# A helical minibinder against 8-oxo-dGTP diphosphatase

A methionine stood out at this site on 8-oxo-dGTP diphosphatase, a greasy side chain on a helix otherwise rich in lysine, arginine and glutamate. Nearby strands and loops completed the surface, and the binder was a 72-residue design with two helices.

Target sequence: MPEAAPTVEVAAGLIVKGGKILITQRPGHVHLGGLWEFPGGKRQVNESFETCLKREVMEELGLTIAVHEQIFSTEHHDAGRHIRLRFYRCTVLAGEPSPFGCQAYRWITPVEISAYPFPPADLPLVHQIASGRHIIV

Starting binder: KKNKNGGTRRERRLRRRAERLPRKLLRKNHRYAKAKRRLKQEGGRAARRGFKRAYRRFLKLMAEYEAAVALL

The predicted pose of the binder on its target:
Amino acid sequence: MPEAAPTVEVAAGLIVKGGKILITQRPGHVHLGGLWEFPGGKRQVNESFETCLKREVMEELGLTIAVHEQIFSTEHHDAGRHIRLRFYRCTVLAGEPSPFGCQAYRWITPVEISAYPFPPADLPLVHQIASGRHIIV
Amino acid sequence: KKNKNGGTRRERRLRRRAERLPRKLLRKNHRYAKAKRRLKQEGGRAARRGFKRAYRRFLKLMAEYEAAVALL
Repeated sequence: MPEAAPTVEVAAGLIVKGGKILITQRPGHVHLGGLWEFPGGKRQVNESFETCLKREVMEELGLTIAVHEQIFSTEHHDAGRHIRLRFYRCTVLAGEPSPFGCQAYRWITPVEISAYPFPPADLPLVHQIASGRHIIV
Repeated sequence: KKNKNGGTRRERRLRRRAERLPRKLLRKNHRYAKAKRRLKQEGGRAARRGFKRAYRRFLKLMAEYEAAVALL
């Protein structure tokens, strides 16, 4: 019987401010470098998804957020691991982004999202946003 | 709130904390990131302990800042 691939749980945020969404660009030299993504990262042991997302966003961007409901989830395999990805709607409590852990960041409108390359795992959510879902104006 | 010009004494204290905390958070973020890199590169019990300590300190300060900001 084959061994199950290790499972990694990842939290990511649809961070909304003034009708715009925050996206970040991966550093060019890493796996999937240069692609755009939603801020987030791997959950640590004994960490809630909310705590994980707040921590990763502060680490990557220096931004304080409120984490709201889960809006999307997906699973995929990458680098020999089973990835469980959960997306949360978020709003900004304080601060402005700084690119501490990414190559760049952008505040974009939902319409603009189609102009950015995302990893395949994110594409279903990207298409939902482009069609007008998840953003409250 | 009854005081239209500055809020309560508690609210003024929270504003001052919220103004000072971002610099502290940046330092803790840097220390946390450094401990995380060392754990990836070296492994071992000492690196894991250092990472856990930096992680807890970072989370504690994040929570303090969030509380201060949310009350303003």

All structures and binding changes here were computed, and none was measured at the bench. Each round altered the parent sequence, meaning the best design up to that point, and was judged against it.

## Along the binder's two helices

The starting design had no reliable placement on the target, so its residues had no contacts to assign. Round 1 made K36M in the first helix, and on a quick pass this seemed to hurt predicted binding. The variant was also poorly placed, leaving no structural account of what losing the charge had cost.

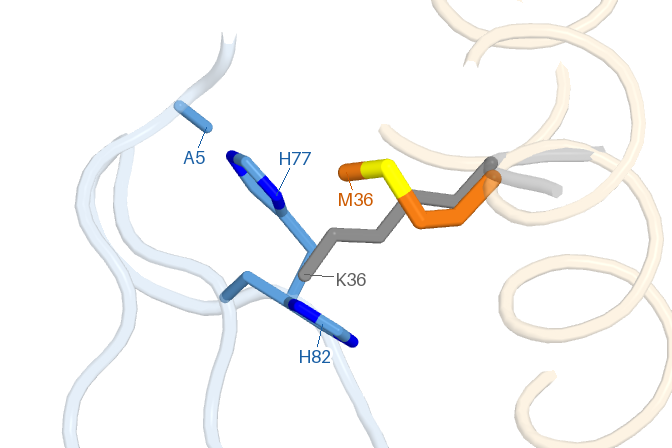
Binder K36M near target A5, H77 and H82, with the old binder laid onto the new pose, the old side chain gray, the new one orange and target residues blue. Each close-up shows one of several predicted models, with close polar atoms joined by dashes; the text counts only contacts that most of the models share.

Round 2 combined Y32F+E66S, removing a hydroxyl from the first helix and a carboxylate from the second. Predicted affinity turned out lower. No dependable complex emerged, and the two changes could not be separated.

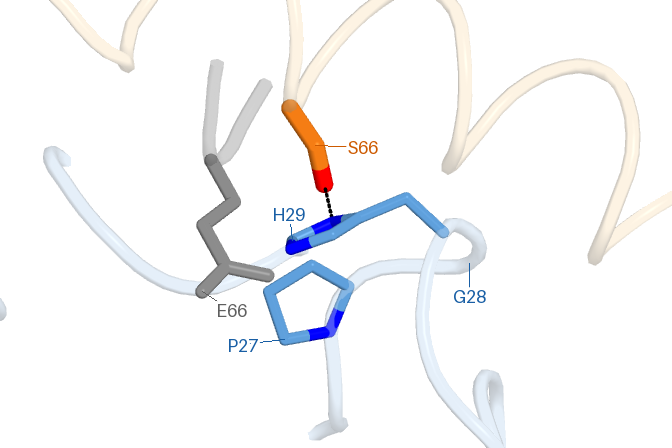
Binder E66S near target P27, G28 and H29, with the old binder overlaid on the new pose.

Round 3, Y55E, replaced a second-helix aromatic ring with an acid. This was unfavorable for modelled binding, with the docking too uncertain to say why.

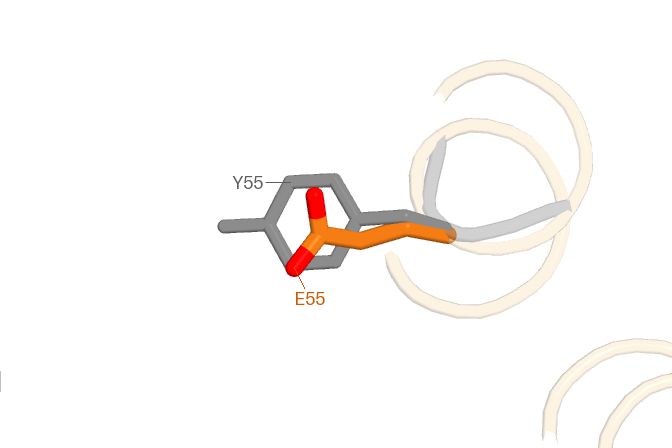
Binder Y55E, with the old binder overlaid on the new pose and no target residue close enough to draw.

Round 4 made F58D, putting a short acid in place of a hydrophobic ring one turn further along. Modelled with the target, the variant was seemingly a weaker binder. Aspartate generally suits helices poorly, although there were no trustworthy contacts to consult.

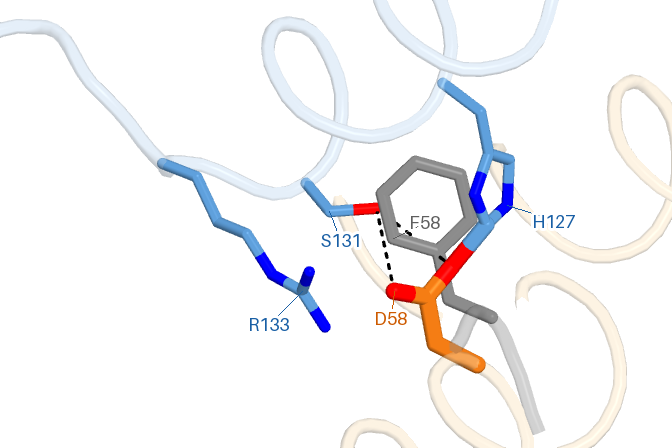
Binder F58D near target H127, S131 and R133, with the old binder overlaid on the new pose.

Round 5, M62Y, exchanged a flexible second-helix side chain for a bulkier ring. Predicted binding went down, and the binder's position remained unresolved.

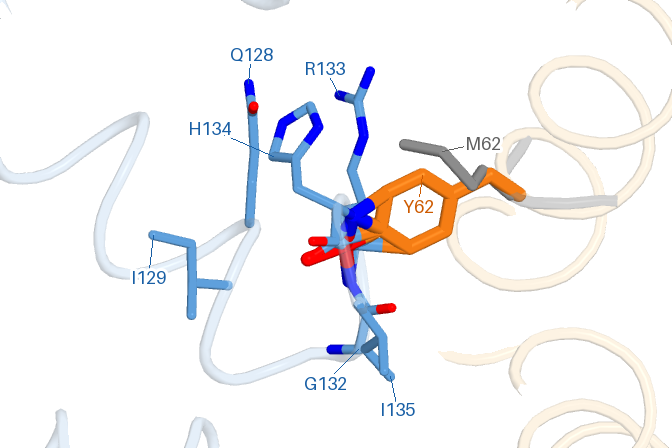
Binder M62Y near target Q128, I129, R133 and H134, with the old binder overlaid on the new pose.

Round 6 returned to the first helix with L26V, which seemed to hurt computed binding. Valine's branching near the backbone may have strained the helix, but the complex was too uncertain to show it.

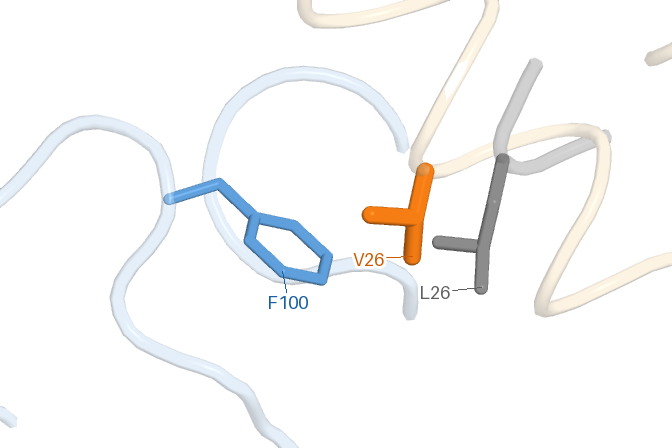
Binder L26V beside target F100.

Round 7 paired F58Y+L59D, making two neighboring second-helix positions more polar. Affinity was predicted to be lower. Without a credible pose, neither change could be singled out.

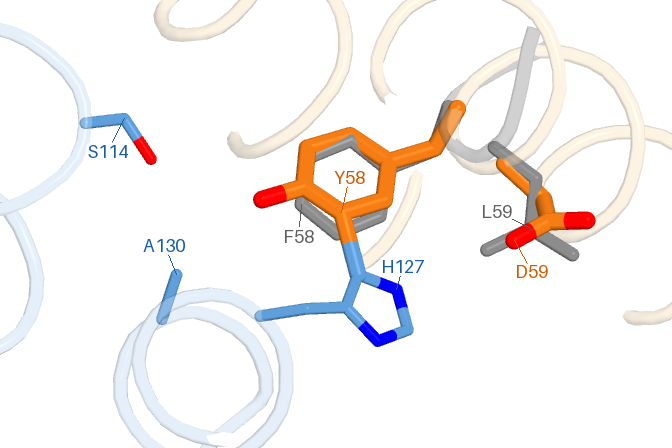
Binder F58Y+L59D near target S114, H127 and A130, with the old binder overlaid on the new pose.

Round 8, N29A+Y55R, removed an amide from the first helix and added a positive charge to the second. The pair was unfavorable for predicted binding, again with no firm contacts to explain it. The starting design was still the parent sequence.

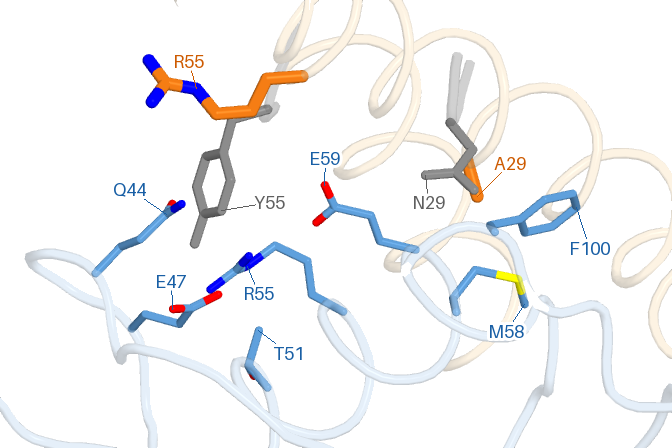
Binder N29A+Y55R with target Q44, E47, R55, M58, E59 and F100.

## Around target E59 and F100

Round 9 made A33R in the first helix, where the alanine had no assignable partner. In the modelled complex, this variant appeared to be a far stronger binder. It took up a well-defined position, with R33 lying against target E59 on the helix and target F100 in a loop. Arginine probably supplied reach that alanine lacked, and its flat, cationic head suited a spot between an acid and an aromatic ring. A33R was carried forward.

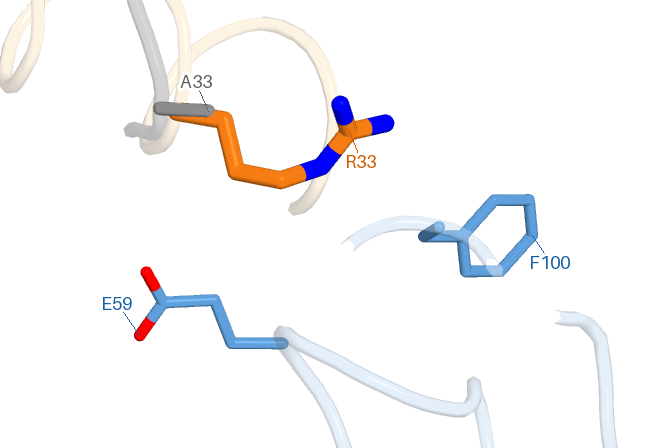
Binder A33R with target E59 and F100.

Round 10 tried Y32R+K36R. Binder Y32 had hydrogen-bonded to target R55 and rested against target E59, while binder K36 formed a salt bridge with that glutamate, close to the like charge of R55. Predicted binding fell steeply, and the defined pose was lost. Crowding more positive charge beside target R55 was a plausible cause, as was losing the ring, but the blame could not be divided.

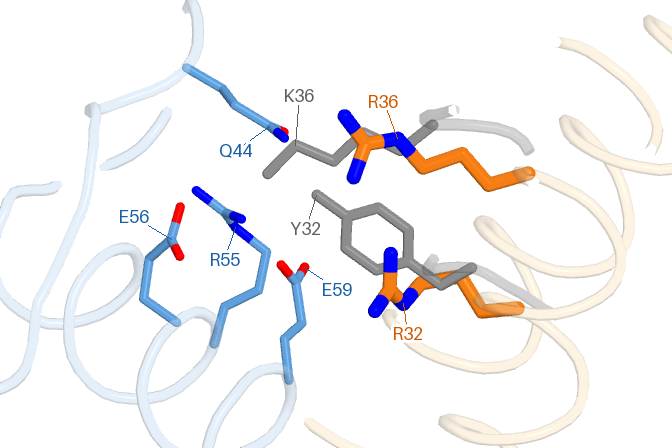
Binder Y32R+K36R with target Q44, R55, E56 and E59.

Round 11 made L26P at a leucine that had leaned on target F100. This seemed to hurt modelled binding badly, and the binder no longer docked convincingly. Proline lacks the backbone NH that a helix needs, so it probably distorted the stretch leading to binder R33 as well as removing a contact.

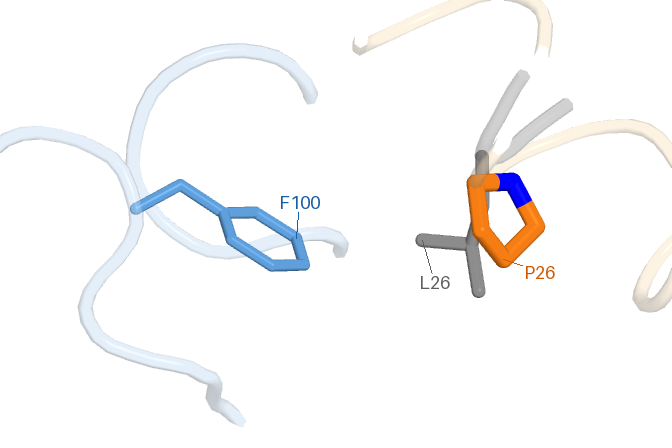
Binder L26P beside target F100.

## Target M58 and the neighboring strands

Round 12, Y65V, shortened a second-helix residue that had lain against target T64 and A94. Predicted affinity came out essentially unchanged. The valine only grazed T64. Binder L26 picked up target G62, while binder Y55, F58 and V69 lost their packing against target E47, E59 and A94, respectively. The ring at position 65 thus looked dispensable, but the change was not kept.

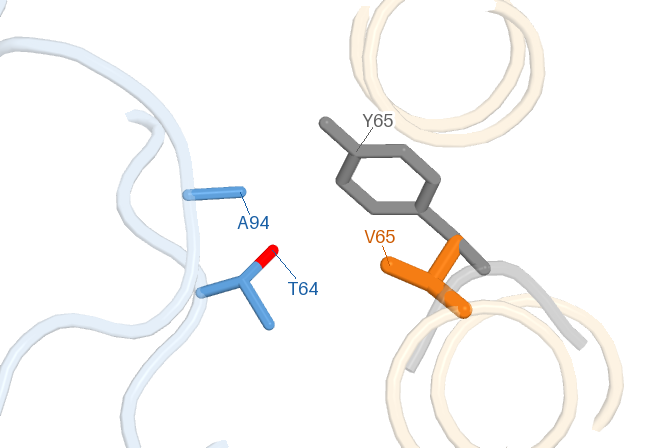
Binder Y65V with target T64 and A94.

Round 13 made P22F in the first helix, where the proline had no consistent contact with the target. The change was strongly favorable for predicted binding. F22 spread across target M58, T64, A94 and G95. Binder L26 moved from target F100 to M58 and G62, and binder N29 traded its packing and backbone hydrogen bond at target E59 for contact with M58. The small residues of this patch probably left room for a broad ring, and removing proline may also have steadied the helix. P22F joined A33R in the parent sequence.

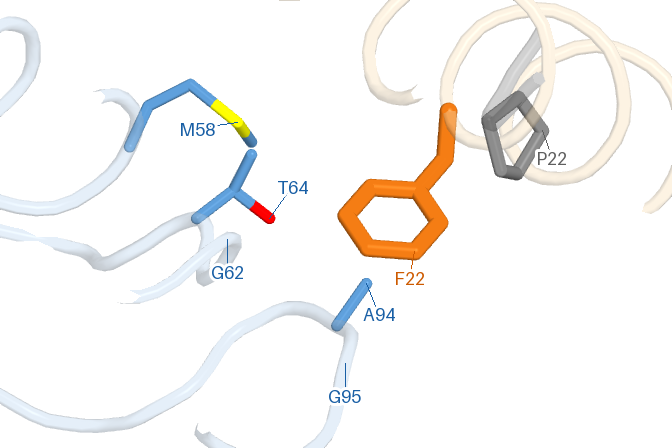
Binder P22F with target M58, G62, T64, A94 and G95.

Round 14, F22N, put a small amide in place of the ring covering that patch. The modelled variant was seemingly a much weaker binder. N22 made only a hydrogen bond to target T64, while binder Y65 lost its own bond to that threonine and binder M62 came away from target M58. Since asparagine also avoided proline's backbone restriction, the result suggested that hydrophobic coverage mattered here.

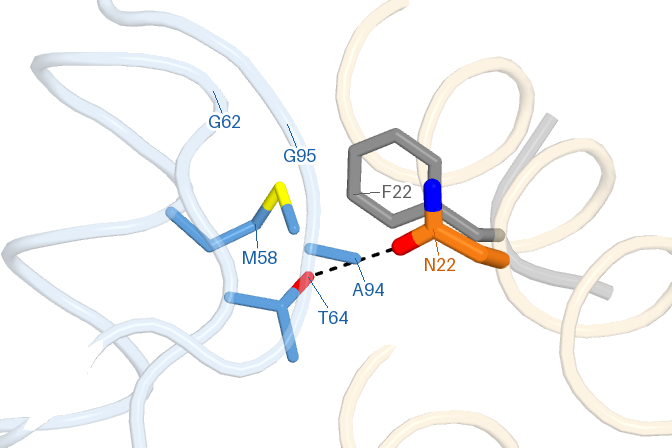
Binder F22N with target M58, G62, T64, A94 and G95.

Round 15 combined F58L+Y65V in the second helix. Binder F58 had rested on target M58, and binder Y65 had both touched and hydrogen-bonded to target T64. Predicted binding went up. Yet L58 only brushed target R55 and M58, and V65 scarcely reached T64.

Elsewhere, binder Y32 switched its hydrogen bond from target E59 to Q44, binder Y55 gained one to target E47, and binder K36 drew near the positive target R55. Binder F22 lost target T64, and binder L26 lost target M58. Smaller side chains may have let the helices settle differently, though the contacts gave no clear explanation. Y65V alone had been neutral, hinting at F58L, but that was in a parent sequence without F22. Both changes were carried forward.

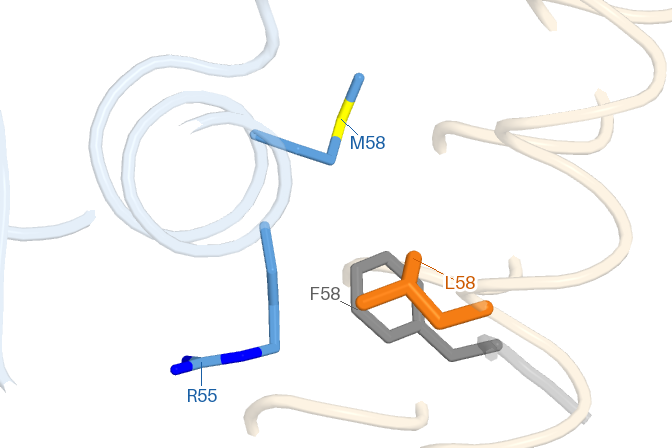
Binder F58L with target R55 and M58.

Round 16 made L26Q, at a leucine now lying against target G62. At first look this seemed neutral for predicted binding. The glutamine hydrogen-bonded to the backbone of G62, and binder E66 shifted its packing from target K54 to L93. Glycine leaves its backbone accessible, so a helix-friendly polar residue could plausibly substitute for leucine. The parent sequence kept L26.

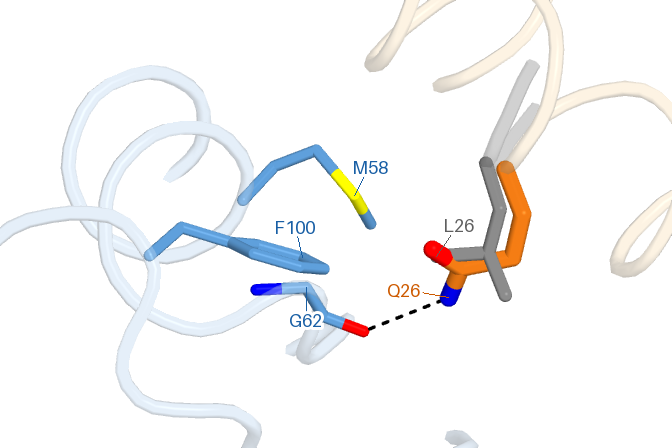
Binder L26Q with target M58, G62 and F100.

## The polar flank from target Q44 to R55

Round 17 tried Y32F alone. The tyrosine had hydrogen-bonded to target Q44 and lain against target E59. Computed affinity turned out about the same. F32 gave up the hydrogen bond but contacted target R55 and E59, and binder E66 again moved its packing from target K54 to L93. The ring apparently mattered more than its hydroxyl, and the change was not adopted.

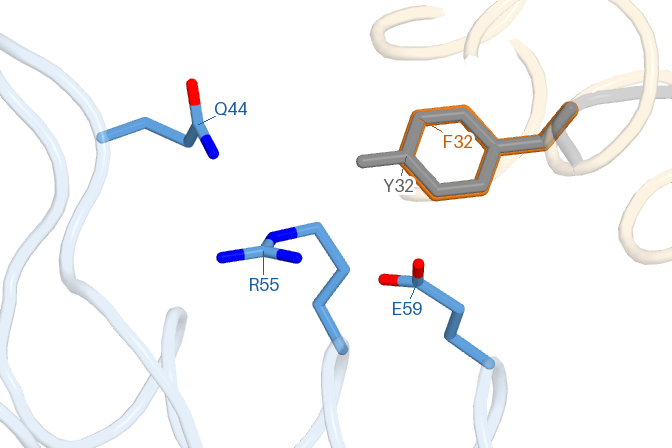
Binder Y32F with target Q44, R55 and E59.

Round 18, E66F, replaced a glutamate that had run alongside target K54 and formed a salt bridge with it. This was unfavorable for predicted binding. The phenylalanine met target L93 instead, and that hydrophobic contact probably failed to repay the lost charge pair. Binder E66 stayed.

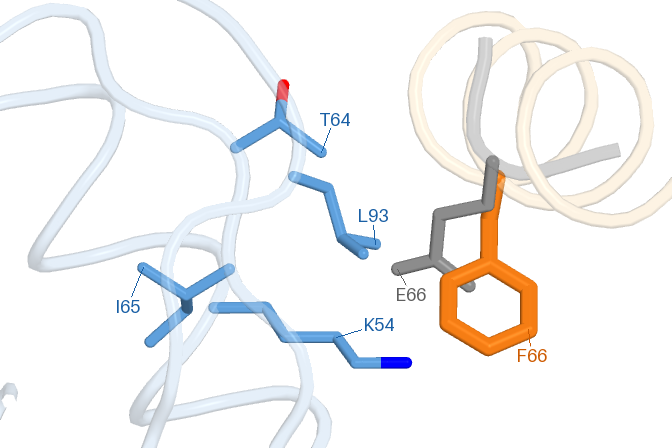
Binder E66F with target K54, T64, I65 and L93.

Round 19 made Y55K, where the tyrosine had touched target Q44, E47 and R55 and hydrogen-bonded to E47. Modelled in the complex, the variant seemed no different as a binder. The lysine hydrogen-bonded to target Q44 and formed a salt bridge with E47, but also lay against the positive R55, while binder E66 gained contact with target L93. Attraction and repulsion may have roughly cancelled, and the parent sequence kept its tyrosine.

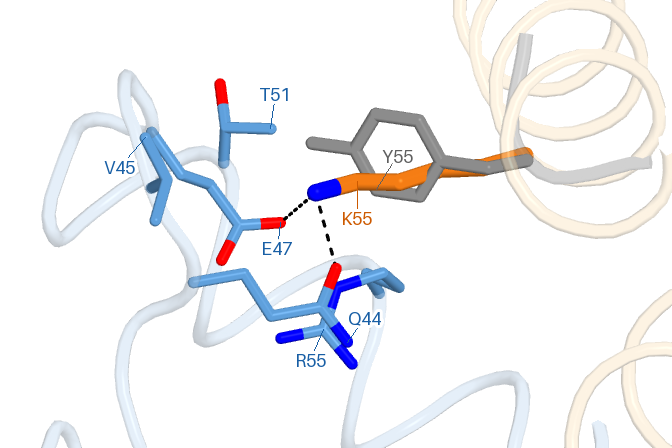
Binder Y55K with target Q44, V45, E47, T51 and R55.

## The interface as a whole

The best design of the series carried P22F+A33R+F58L+Y65V. Its modelled interface was well defined, and it was predicted to bind far better than the start.

Final binder: KKNKNGGTRRERRLRRRAERLFRKLLRKNHRYRKAKRRLKQEGGRAARRGFKRAYRRLLKLMAEVEAAVALL

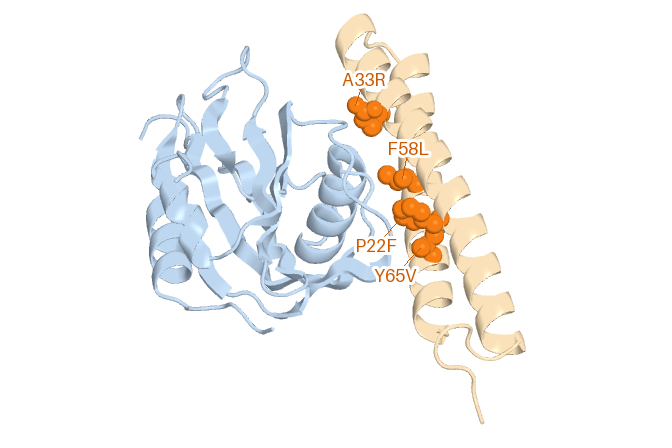
The final complex, with the target pale blue, the binder pale orange and side chains that differ from the start as orange spheres.

The predictions most clearly favored two side chains on the binder's first helix: a broad hydrophobic ring at position 22, over target A94 and G95, and arginine at 33, against target E59 and F100 and hydrogen-bonded to the F100 backbone. Between them, binder L25 and N29 met target M58, and position 26 accepted leucine or glutamine beside target G62. Either tyrosine or phenylalanine served at binder position 32, with lysine at 36 pairing with target E59.

On the second helix, the predictions favored glutamate at 66 opposite target K54, and the smaller leucine and valine together at 58 and 65. Binder M62 lay across target K54, R55 and M58, and position 55 accepted tyrosine or lysine, each able to bond to target E47. The models argued against proline at binder position 22 or 26, a small polar residue at 22, arginines at both 32 and 36, and trading the salt bridge at 66 for a ring. Acids at binder positions 55 and 58 also fared worse, though only in a design whose placement was uncertain.